Q: Which surface of the target does this antibody Fv cover? The target is a DUF7147 domain-containing protein from Bacillales, possibly just one domain of it.

Target sequence: MDTQRFIELGEGFGDVFELCELIRTNRSRICRAFILEKDAAEEAVSLAVALFPAGGGHFMPVYICREGIRAGSARQRMFTDALDEAGAGPVTLKVRPSSVFGSPEEYYRHLTGVLRANRLLPAPELMLRARRQMPPL

Starting Fv: VH: EVQLQESGPSLVKPSQTLSLTCSVTGDIGIFDLWNWIRKFPGNKLEYMGYIIFAGYTKYNPSLKSRISITRDTSKNQYYLQLNSVTTEDTATYYCARQGESNYLDYWGQGTTLTVSS VL: DVLMTQTPLSLPVSLGDQASISCRSSQSVEEYIGKNNFEWYLQKPGQSPKLLIYKISNRFSGVPDRFSGSGSGTDFTLKISRVEAEDLGVYYCFQIGRHTDTFGAGTKLELK

Co-folded model of the target and the binder:
Amino acid sequence: MDTQRFIELGEGFGDVFELCELIRTNRSRICRAFILEKDAAEEAVSLAVALFPAGGGHFMPVYICREGIRAGSARQRMFTDALDEAGAGPVTLKVRPSSVFGSPEEYYRHLTGVLRANRLLPAPELMLRARRQMPPL
Amino acid sequence: EVQLQESGPSLVKPSQTLSLTCSVTGDIGIFDLWNWIRKFPGNKLEYMGYIIFAGYTKYNPSLKSRISITRDTSKNQYYLQLNSVTTEDTATYYCARQGESNYLDYWGQGTTLTVSS
Amino acid sequence: DVLMTQTPLSLPVSLGDQASISCRSSQSVEEYIGKNNFEWYLQKPGQSPKLLIYKISNRFSGVPDRFSGSGSGTDFTLKISRVEAEDLGVYYCFQIGRHTDTFGAGTKLELK
């Protein structure tokens, strides 16, 4: 959490347009992209992209459209198409819904831990060096 | 509800650029994908590409060197250009909407364009 | 690119017959945008194509329950339990793909 910072896009709904713009304008900084399937066996997903820090910065922003997106929707398609144009692709994994956590901060701390444990995000000590050394998927 | 209508010339000479307009009326969503699809003689359909309200496009790679899709949001119109046409580009051209559910739910009537000398 | 093989290309029927149309994809439907992104369209004479089935088996609004879709992986089937005159036309399967979207070659459902 100290070196990754989740940044929610859009009020009340995901803003996939902004997420896609971030992908297209930050192609060289893309660390990982995620489709987060919620555990309720439902069609809802969250979409996220982790970018390497800008200009030697101190944190990795993880931009996330958390709510309002259905699996297989036009919004999910715009996201996967933007990633494909950037030469990237998402990793899909199942996650717990945010409603089982006491706060947004607790939820994002949990997500950071899960993603690091699965080697999908770099540990703090390796963040600047990991920009080009992330394990293949 | 949405209505789409294609318009443009019915005849274009080889090596020229075909240009078609899709005029849209009704409720236009900012998340909608506006697609171009063509049907060749013999009923084969080919997906050509899409544009969204914000202006981003994706094209069929087989057409990418020749195709351009643009829009004018003040007129609710979407434009197809295809450069350097040959007789193999003779087809009925459709515009179609993909709404939030990502299926093609509204189609124009189609416009037939012939490429010949 | 995804290759969609649709059979038969022509299907003559009598009204009231059961009809079955097959579509085989060179790639699984789960490969790019997630599971179940497979659709069937009908183009009646003189009309534009219309959606029948989305996500393999879900009937679009207003589609009669005599239409059913099934399949998984690379093999898909559209069935009509009792063909009516309004069902005649050309049926297309459709899949969203990484490089482009792809239609099947079409099956013309026509009277004997």
């Amino acid at each position: 959490m100290d070196t990754q910072r989740f940044i929610e896009l859009g009020e009340g709904f995901g803003d996939v347009f902004e997420l896609c713009e971030l992908i297209r304008t930050n192609r060289s900084r893309i660390c990982r992209a995620f489709i987060l399937e919620k555990d309720a066996a439902e069609e809802a997903v969250s979409l996220a992209v982790a970018l390497f820090p800008a200009g030697g910065g101190h944190f990795m922003p993880v931009y996330i459209c958390r709510e309002g997106i259905r699996a297989g929707s036009a919004r999910q398609r715009m996201f996967t198409d933007a990633l494909d144009e950037a030469g990237a692709g998402p990793v899909t994994l199942k996650v717990r819904p945010s409603s089982v956590f006491g706060s947004p901060e607790e939820y994002y701390r949990h997500l950071t831990g899960v993603l690091r444990a699965n080697r999908l995000l770099p540990a703090p000590e390796l963040m600047l060096r990991a920009r080009r050394q992330m394990p293949p998927l | 509800e949405v209505q789409l209508q294609e318009s443009g010339p019915s005849l274009v000479k080889p090596s020229q650029t075909l240009s078609l307009t899709c005029s849209v009326t009704g409720d236009i969503g900012i998340f909608d994908l506006w697609n171009w699809i063509r049907k060749f003689p013999g009923n084969k359909l080919e997906y050509m590409g899409y544009i969204i309200f914000a202006g981003y496009t994706k094209y069929n790679p087989s057409l990418k060197s020749r195709i351009s899709i643009t829009r004018d949001t003040s007129k609710n119109q979407y434009y197809l250009q295809l450069n350097s046409v040959t007789t193999e580009d003779t087809a009925t051209y459709y515009c179609a909407r993909q709404g939030e559910s990502n299926y093609l739910d509204y189609w124009g009537q189609g416009t037939t364009l012939t490429v010949s000398s | 690119d995804v290759l969609m093989t649709q059979t038969p290309l022509s299907l003559p029927v009598s009204l009231g017959d059961q009809a079955s149309i097959s579509c085989r994809s060179s790639q699984s439907v789960e490969e790019y945008i997630g599971k179940n992104n497979f659709e069937w369209y009908l183009q009646k004479p003189g009309q534009s194509p219309k959606l029948l089935i989305y996500k393999i088996s879900n009937r679009f609004s207003g589609v009669p329950d005599r239409f059913s879709g099934s399949g998984s992986g690379t093999d898909f089937t559209l069935k009509i339990s009792r063909v009516e005159a309004e069902d005649l036309g050309v049926y297309y399967c459709f899949q969203i793909g990484r490089h482009t979207d792809t239609f099947g070659a079409g099956t013309k459902l026509e009277l004997k």

A: It covers a helical stretch around Arg77 and Asp81, a neighbouring patch at Phe17 and Met78, and nearby loops. Numbering is sequential along each chain, and residues without a heavy-chain or light-chain label are the target's. All structures and outcomes here come from computation, not laboratory measurement.

Q: The starting Fv is the template, meaning the best design so far. What does heavy-chain Thr57Ser + light-chain Ile96His do? The threonine grazes Glu85, and the isoleucine grazes Arg77.

A: The variant is a far poorer predicted binder, with no reliable pose. Such faint contacts don't explain the drop.

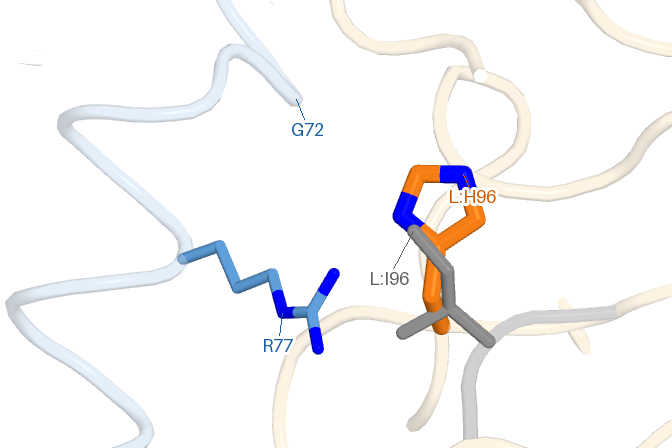
Light-chain Ile96His near Gly72 and Arg77, with the old side chain gray, the new one orange and target residues blue. Here and below, any dashes link polar atoms that lie close in one sampled model; a bond that most other predictions lack is treated as absent in the text.

Q: And heavy-chain Phe31Tyr + heavy-chain Lys58Arg + light-chain Ile33Thr? The phenylalanine lies against Phe17, Arg75 and Met78, and the lysine forms a salt bridge with Asp81. The isoleucine rests on Arg77, its backbone hydrogen-bonded to Gln76.

A: This is predicted to bind more tightly and becomes the template. The tyrosine keeps the ring's packing and adds a hydrogen bond to Gly14's backbone. The arginine bridges Asp81 and Asp84, though it nears the like-charged Arg77 and light-chain Arg98 loses its Asp84 bridge. The threonine keeps only the backbone bond. The added polar contacts may help, but no change can be credited alone.

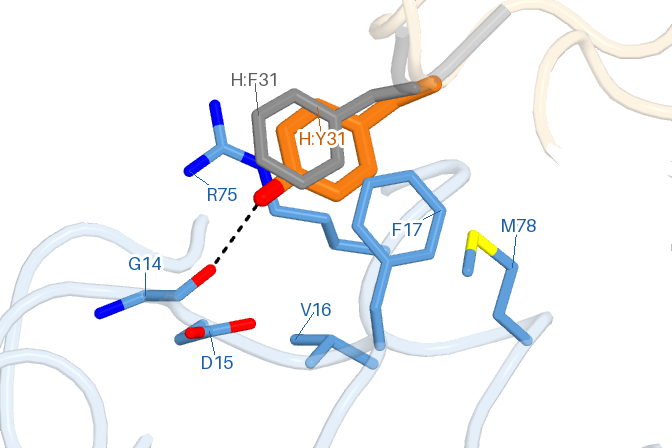
Heavy-chain Phe31Tyr among Gly14, Phe17, Arg75 and Met78.

Q: What about light-chain Ile96Leu + light-chain Asp101Glu? The isoleucine now packs against Arg77, with which the aspartate forms a salt bridge.

A: Predicted binding is weaker. The longer glutamate keeps the bridge, but the leucine only brushes Arg77, and light-chain Tyr32 loses its hydrogen bonds to Thr80 and Asp81. Even conservative changes here may shift neighbouring contacts.

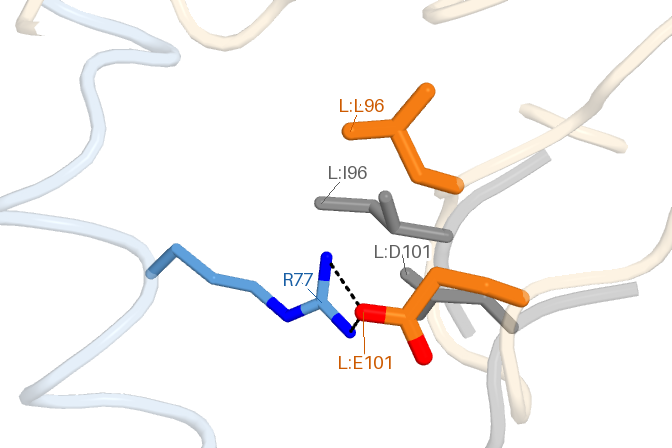
Light-chain Asp101Glu and Ile96Leu beside Arg77.

Q: How does light-chain Gly34Asn + light-chain Asn37Trp fare? The old residues only skim Glu37 and Gly72, respectively.

A: It is a poorer predicted binder. The new asparagine hydrogen-bonds to Gln76, while the tryptophan bonds to Gly72's backbone and packs against Gly72 and Arg77. However, heavy-chain Asn102 loses its bond to Gly72, and light-chain Thr33 its bond to Gln76. The added bulk seems to displace existing contacts.

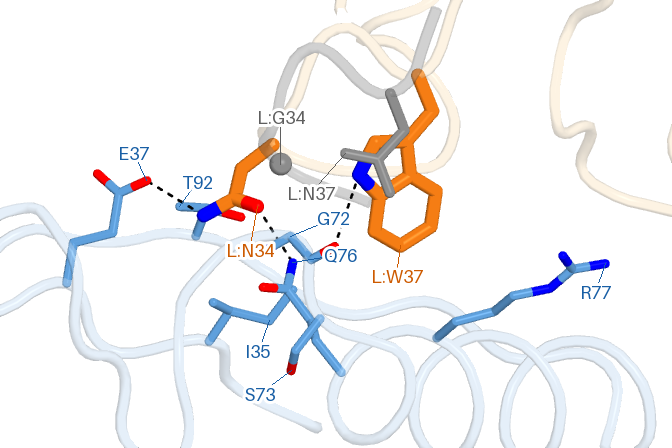
Light-chain Asn37Trp and Gly34Asn near Glu37, Gly72, Gln76 and Arg77.

Q: Heavy-chain Tyr50 lies against Arg77 and hydrogen-bonds to Asp81. What happens with Tyr50Glu?

A: The variant is predicted to bind far more weakly, and its placement is uncertain. Glutamate might attract Arg77, but it removes the ring and probably repels Asp81.

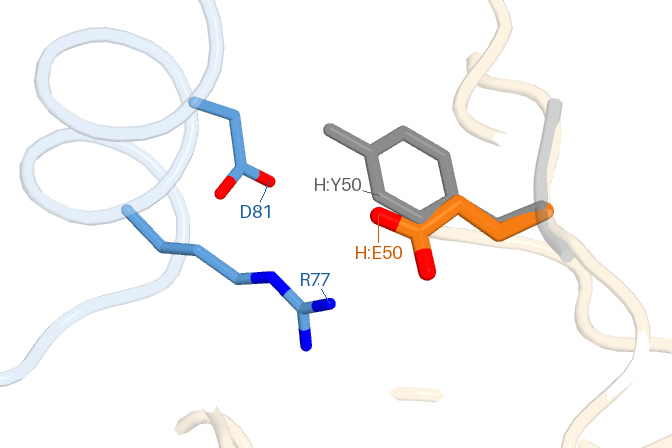
Heavy-chain Tyr50Glu overlaid on the template's pose, by Arg77 and Asp81.

Q: What of heavy-chain Ala54Pro, where the alanine just reaches Phe17?

A: It is a better predicted binder and is carried forward. Proline packs against Phe17, probably supplying compact nonpolar surface, and may also stiffen the CDR-H2 loop.

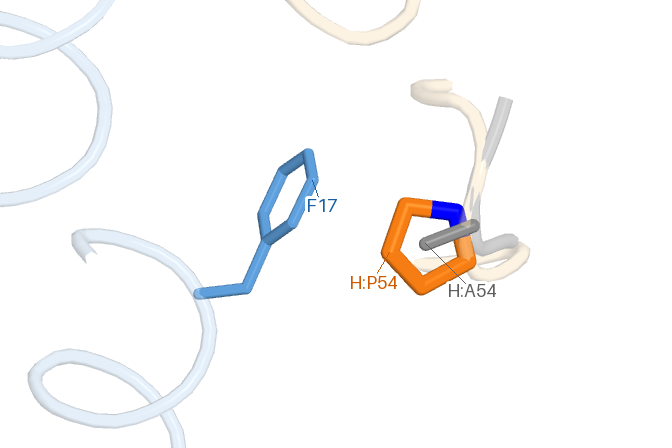
Heavy-chain Ala54Pro beside Phe17.

Q: Take heavy-chain Glu100Gln + light-chain Arg98Tyr + light-chain His99Lys. The glutamate has a salt bridge to Arg75 and a backbone-to-backbone hydrogen bond with Ala74. The other two lightly touch Asp84.

A: Predicted binding is much weaker, and no dependable pose emerges. Neutral glutamine cannot form the Arg75 salt bridge, a plausible cause, though the other changes may contribute.

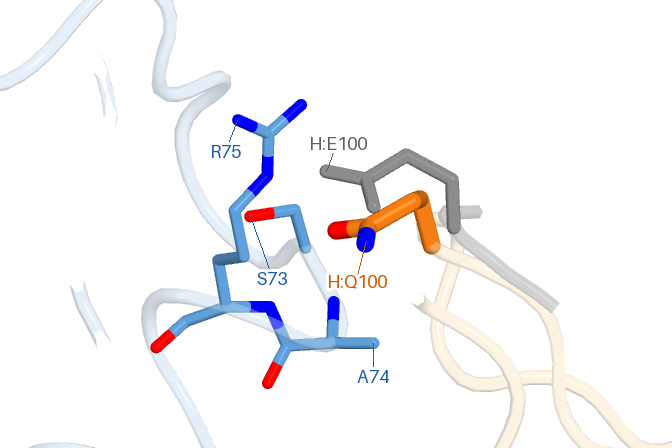
Heavy-chain Glu100Gln overlaid on the template's pose, by Ser73, Ala74 and Arg75.

Q: Light-chain Tyr32 rests on Thr80, Asp81 and Asp84, hydrogen-bonding to the first two. What does Tyr32Gln do?

A: It makes a far poorer predicted binder. Glutamine holds no lasting target contact, and light-chain Lys55 loses its salt bridge to Glu43. A flexible amide apparently cannot replace a broad ring that presents a hydroxyl to the helix.

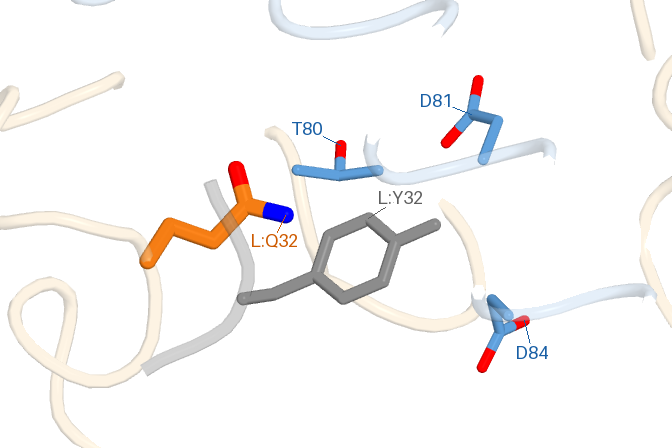
Light-chain Tyr32Gln facing Thr80, Asp81 and Asp84.

Q: And heavy-chain Gln98Ser, where the glutamine hydrogen-bonds to Arg77?

A: The variant is predicted to bind much more weakly. Serine makes no stable target contact, heavy-chain Asn102 loses its bond to Gly72, and light-chain Tyr32 loses its bonds to Asp81. The cost may lie in this wider disturbance.

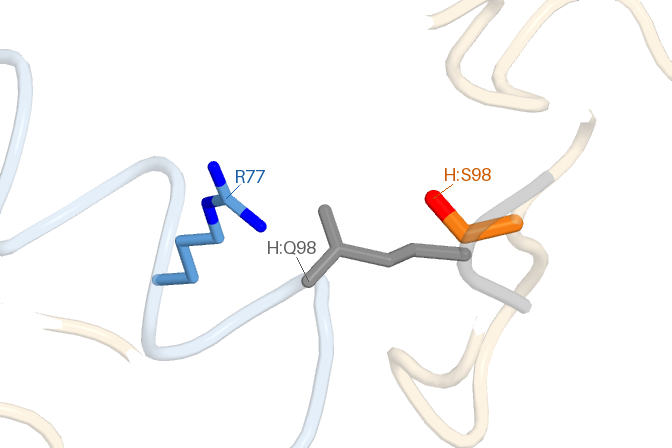
Heavy-chain Gln98Ser near Arg77.

Q: What about heavy-chain Glu100Gly, at the residue that holds Arg75 and Ala74?

A: It is a much poorer predicted binder, without a trustworthy pose. This lone change suggests that the glutamate matters, since glycine removes the charge facing Arg75 and may loosen the backbone facing Ala74.

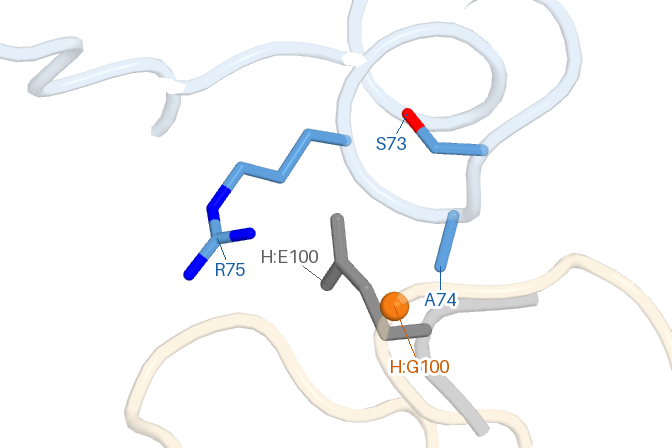
Heavy-chain Glu100Gly by Ser73, Ala74 and Arg75.

Q: Light-chain Ile96 sits against Arg77. How does Ile96Glu fare?

A: Predicted binding weakens greatly, with no settled pose. An acid here would join light-chain Asp101 near Arg77, perhaps crowding like charges. Variants carrying histidine or leucine also fall behind, so isoleucine's particular shape may matter.

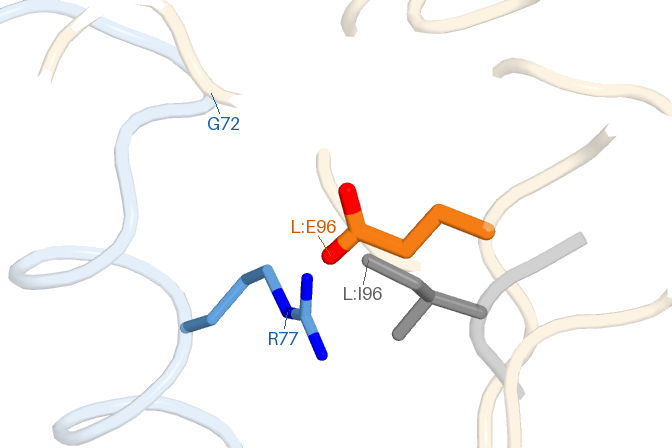
Light-chain Ile96Glu near Gly72 and Arg77.

Q: Consider heavy-chain Pro54Trp + light-chain Asp101Tyr. The proline contacts Phe17, and the aspartate pairs with Arg77.

A: This is predicted to bind far more weakly and cannot be placed reliably. Tyrosine gives up the salt bridge, and either large ring could crowd the interface.

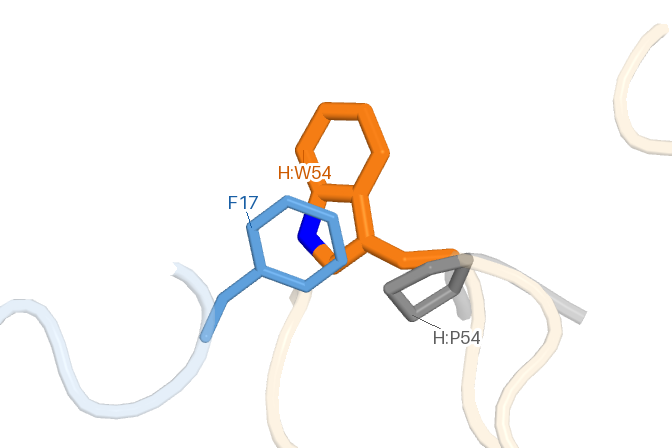
Heavy-chain Pro54Trp beside Phe17.

Q: What comes of heavy-chain Gln98Ala + light-chain Lys35Val? The glutamine bonds to Arg77, while the lysine has no persistent target contact.

A: The pair gives a better predicted binder and the new template. Alanine has no steady target contact, but valine packs against Ala71 and Gly72. Heavy-chain Leu33 gains contact with Met78 and light-chain Lys55 bonds to Ala71's backbone, while heavy-chain Arg58 lets go of Asp84 and heavy-chain Asn102 loses its Gly72 bond.

The glutamine's bond is thus dispensable in this setting. Valine's packing may compensate, or alanine may fit better than serine; the two changes are not separated.

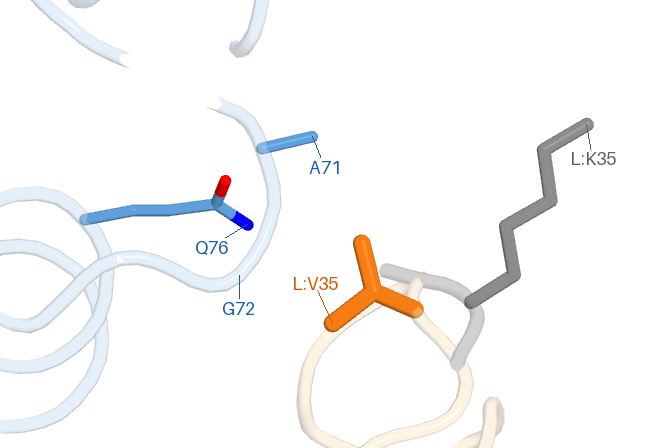
Light-chain Lys35Val by Ala71, Gly72 and Gln76.

Q: Light-chain His99 grazes Asp84. What does His99Arg do?

A: The variant is predicted to bind more weakly. The arginine forms a salt bridge with Asp84, and heavy-chain Arg58 regains its own. These apparently favorable contacts leave the result unexplained.

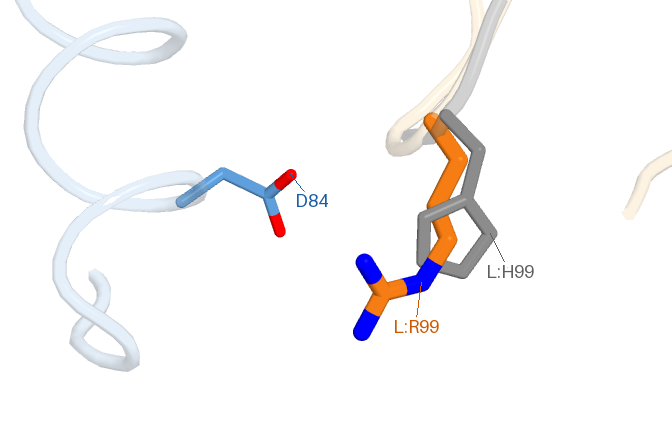
Light-chain His99Arg near Asp84.

Q: And heavy-chain Tyr31Lys + heavy-chain Tyr56Arg + light-chain Tyr32Phe? The first tyrosine bonds to Gly14 and covers Phe17, Arg75 and Met78. The second bonds to Glu21 and lies against Arg24, and the third bonds to Thr80 and Asp81.

A: It is a far poorer predicted binder, with no convincing pose. All three hydroxyls disappear, and two rings become positive charges near target arginines. Any of these could be responsible.

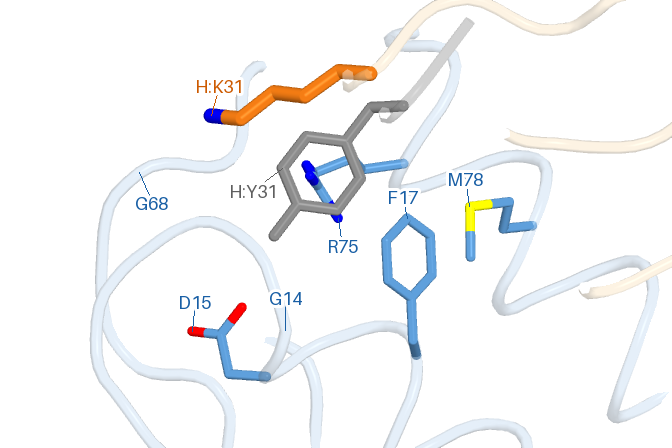
Heavy-chain Tyr31Lys among Gly14, Phe17, Arg75 and Met78.

Q: What about heavy-chain Arg58Lys + light-chain Thr33Leu? The arginine pairs with Asp81 close to Arg77, and the threonine bonds to Gln76 through its backbone.

A: This variant is predicted to bind more tightly and becomes the template. The restored lysine has the same contacts as the arginine. Leucine keeps the backbone bond and adds packing against Arg77 and Thr80, while heavy-chain Asn102 recovers its Gly72 bond. The extra nonpolar contact is a plausible contributor, though it is not isolated.

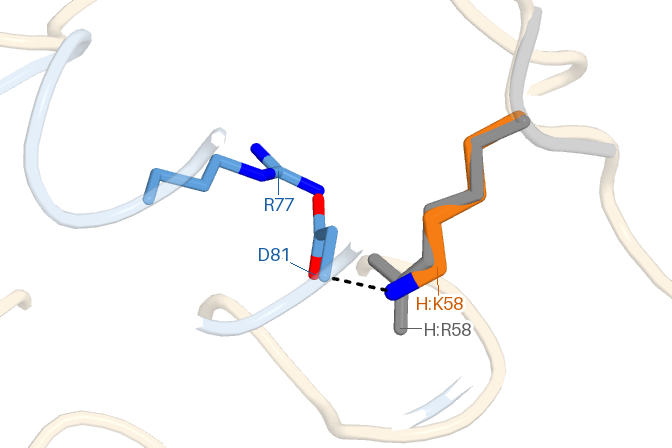
Heavy-chain Arg58Lys by Arg77 and Asp81.

Q: How does heavy-chain Pro54Arg + light-chain Val35Asn fare? The proline rests on Phe17, and the valine on Ala71.

A: Predicted binding is far weaker. Arginine still lies against Phe17, but asparagine only skims Ala71, Gly72 and Gln76. Heavy-chain Phe53 loses contact with Phe17, and heavy-chain Leu33 with Met78. The polar replacements probably loosen the nonpolar packing.

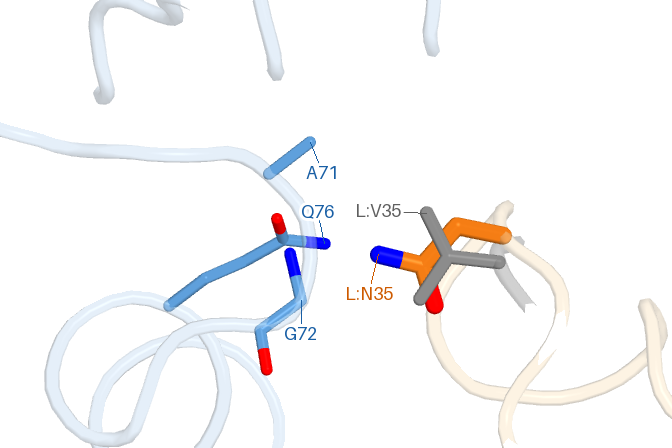
Light-chain Val35Asn by Ala71, Gly72 and Gln76.

Q: Which design is best overall?

A: The current template, a far better predicted binder than the start, with a confidently modelled interface. It carries heavy-chain Phe31Tyr + Ala54Pro + Gln98Ala and light-chain Ile33Leu + Lys35Val.

Final Fv: VH: EVQLQESGPSLVKPSQTLSLTCSVTGDIGIYDLWNWIRKFPGNKLEYMGYIIFPGYTKYNPSLKSRISITRDTSKNQYYLQLNSVTTEDTATYYCARAGESNYLDYWGQGTTLTVSS VL: DVLMTQTPLSLPVSLGDQASISCRSSQSVEEYLGVNNFEWYLQKPGQSPKLLIYKISNRFSGVPDRFSGSGSGTDFTLKISRVEAEDLGVYYCFQIGRHTDTFGAGTKLELK

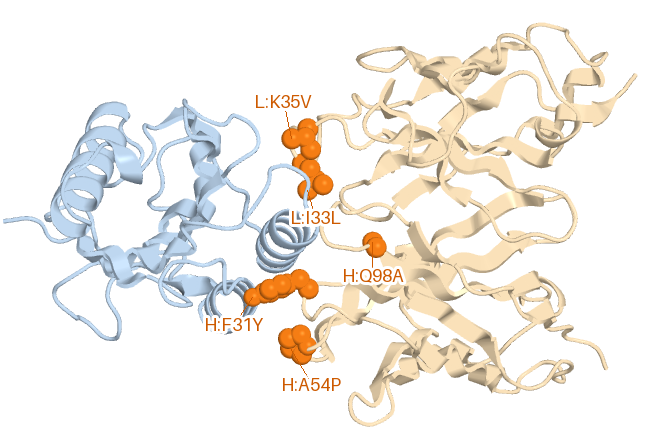
The whole final complex, with the target pale blue, the binder pale orange and side chains that differ from the start as orange spheres.

Q: What does this target want from a binder?

A: The predictions favor nonpolar and aromatic cover over Phe17 and Met78, supplied by heavy-chain Ile30, Tyr31, Leu33, Ile52, Phe53 and Pro54. Along the Arg77 and Asp81 helix, they favor tyrosines that both pack and hydrogen-bond, at heavy-chain 50 and light-chain 32. Heavy-chain Glu100 supplies an acid for Arg75, and light-chain Ile96 is best retained.

With less direct support, they favor light-chain Asp101 for Arg77, a positive charge at heavy-chain 58 for Asp81, and aliphatic side chains at light-chain 33 and 35.

They argue against removing those tyrosine rings or the acid facing Arg75, and against new acids at heavy-chain 50 or light-chain 96. Serine at heavy-chain 98 also fares badly, as do combinations that add bulk near Gly72 or put large residues at heavy-chain 54. An extra salt bridge, as at Asp84, does not by itself ensure tighter predicted binding.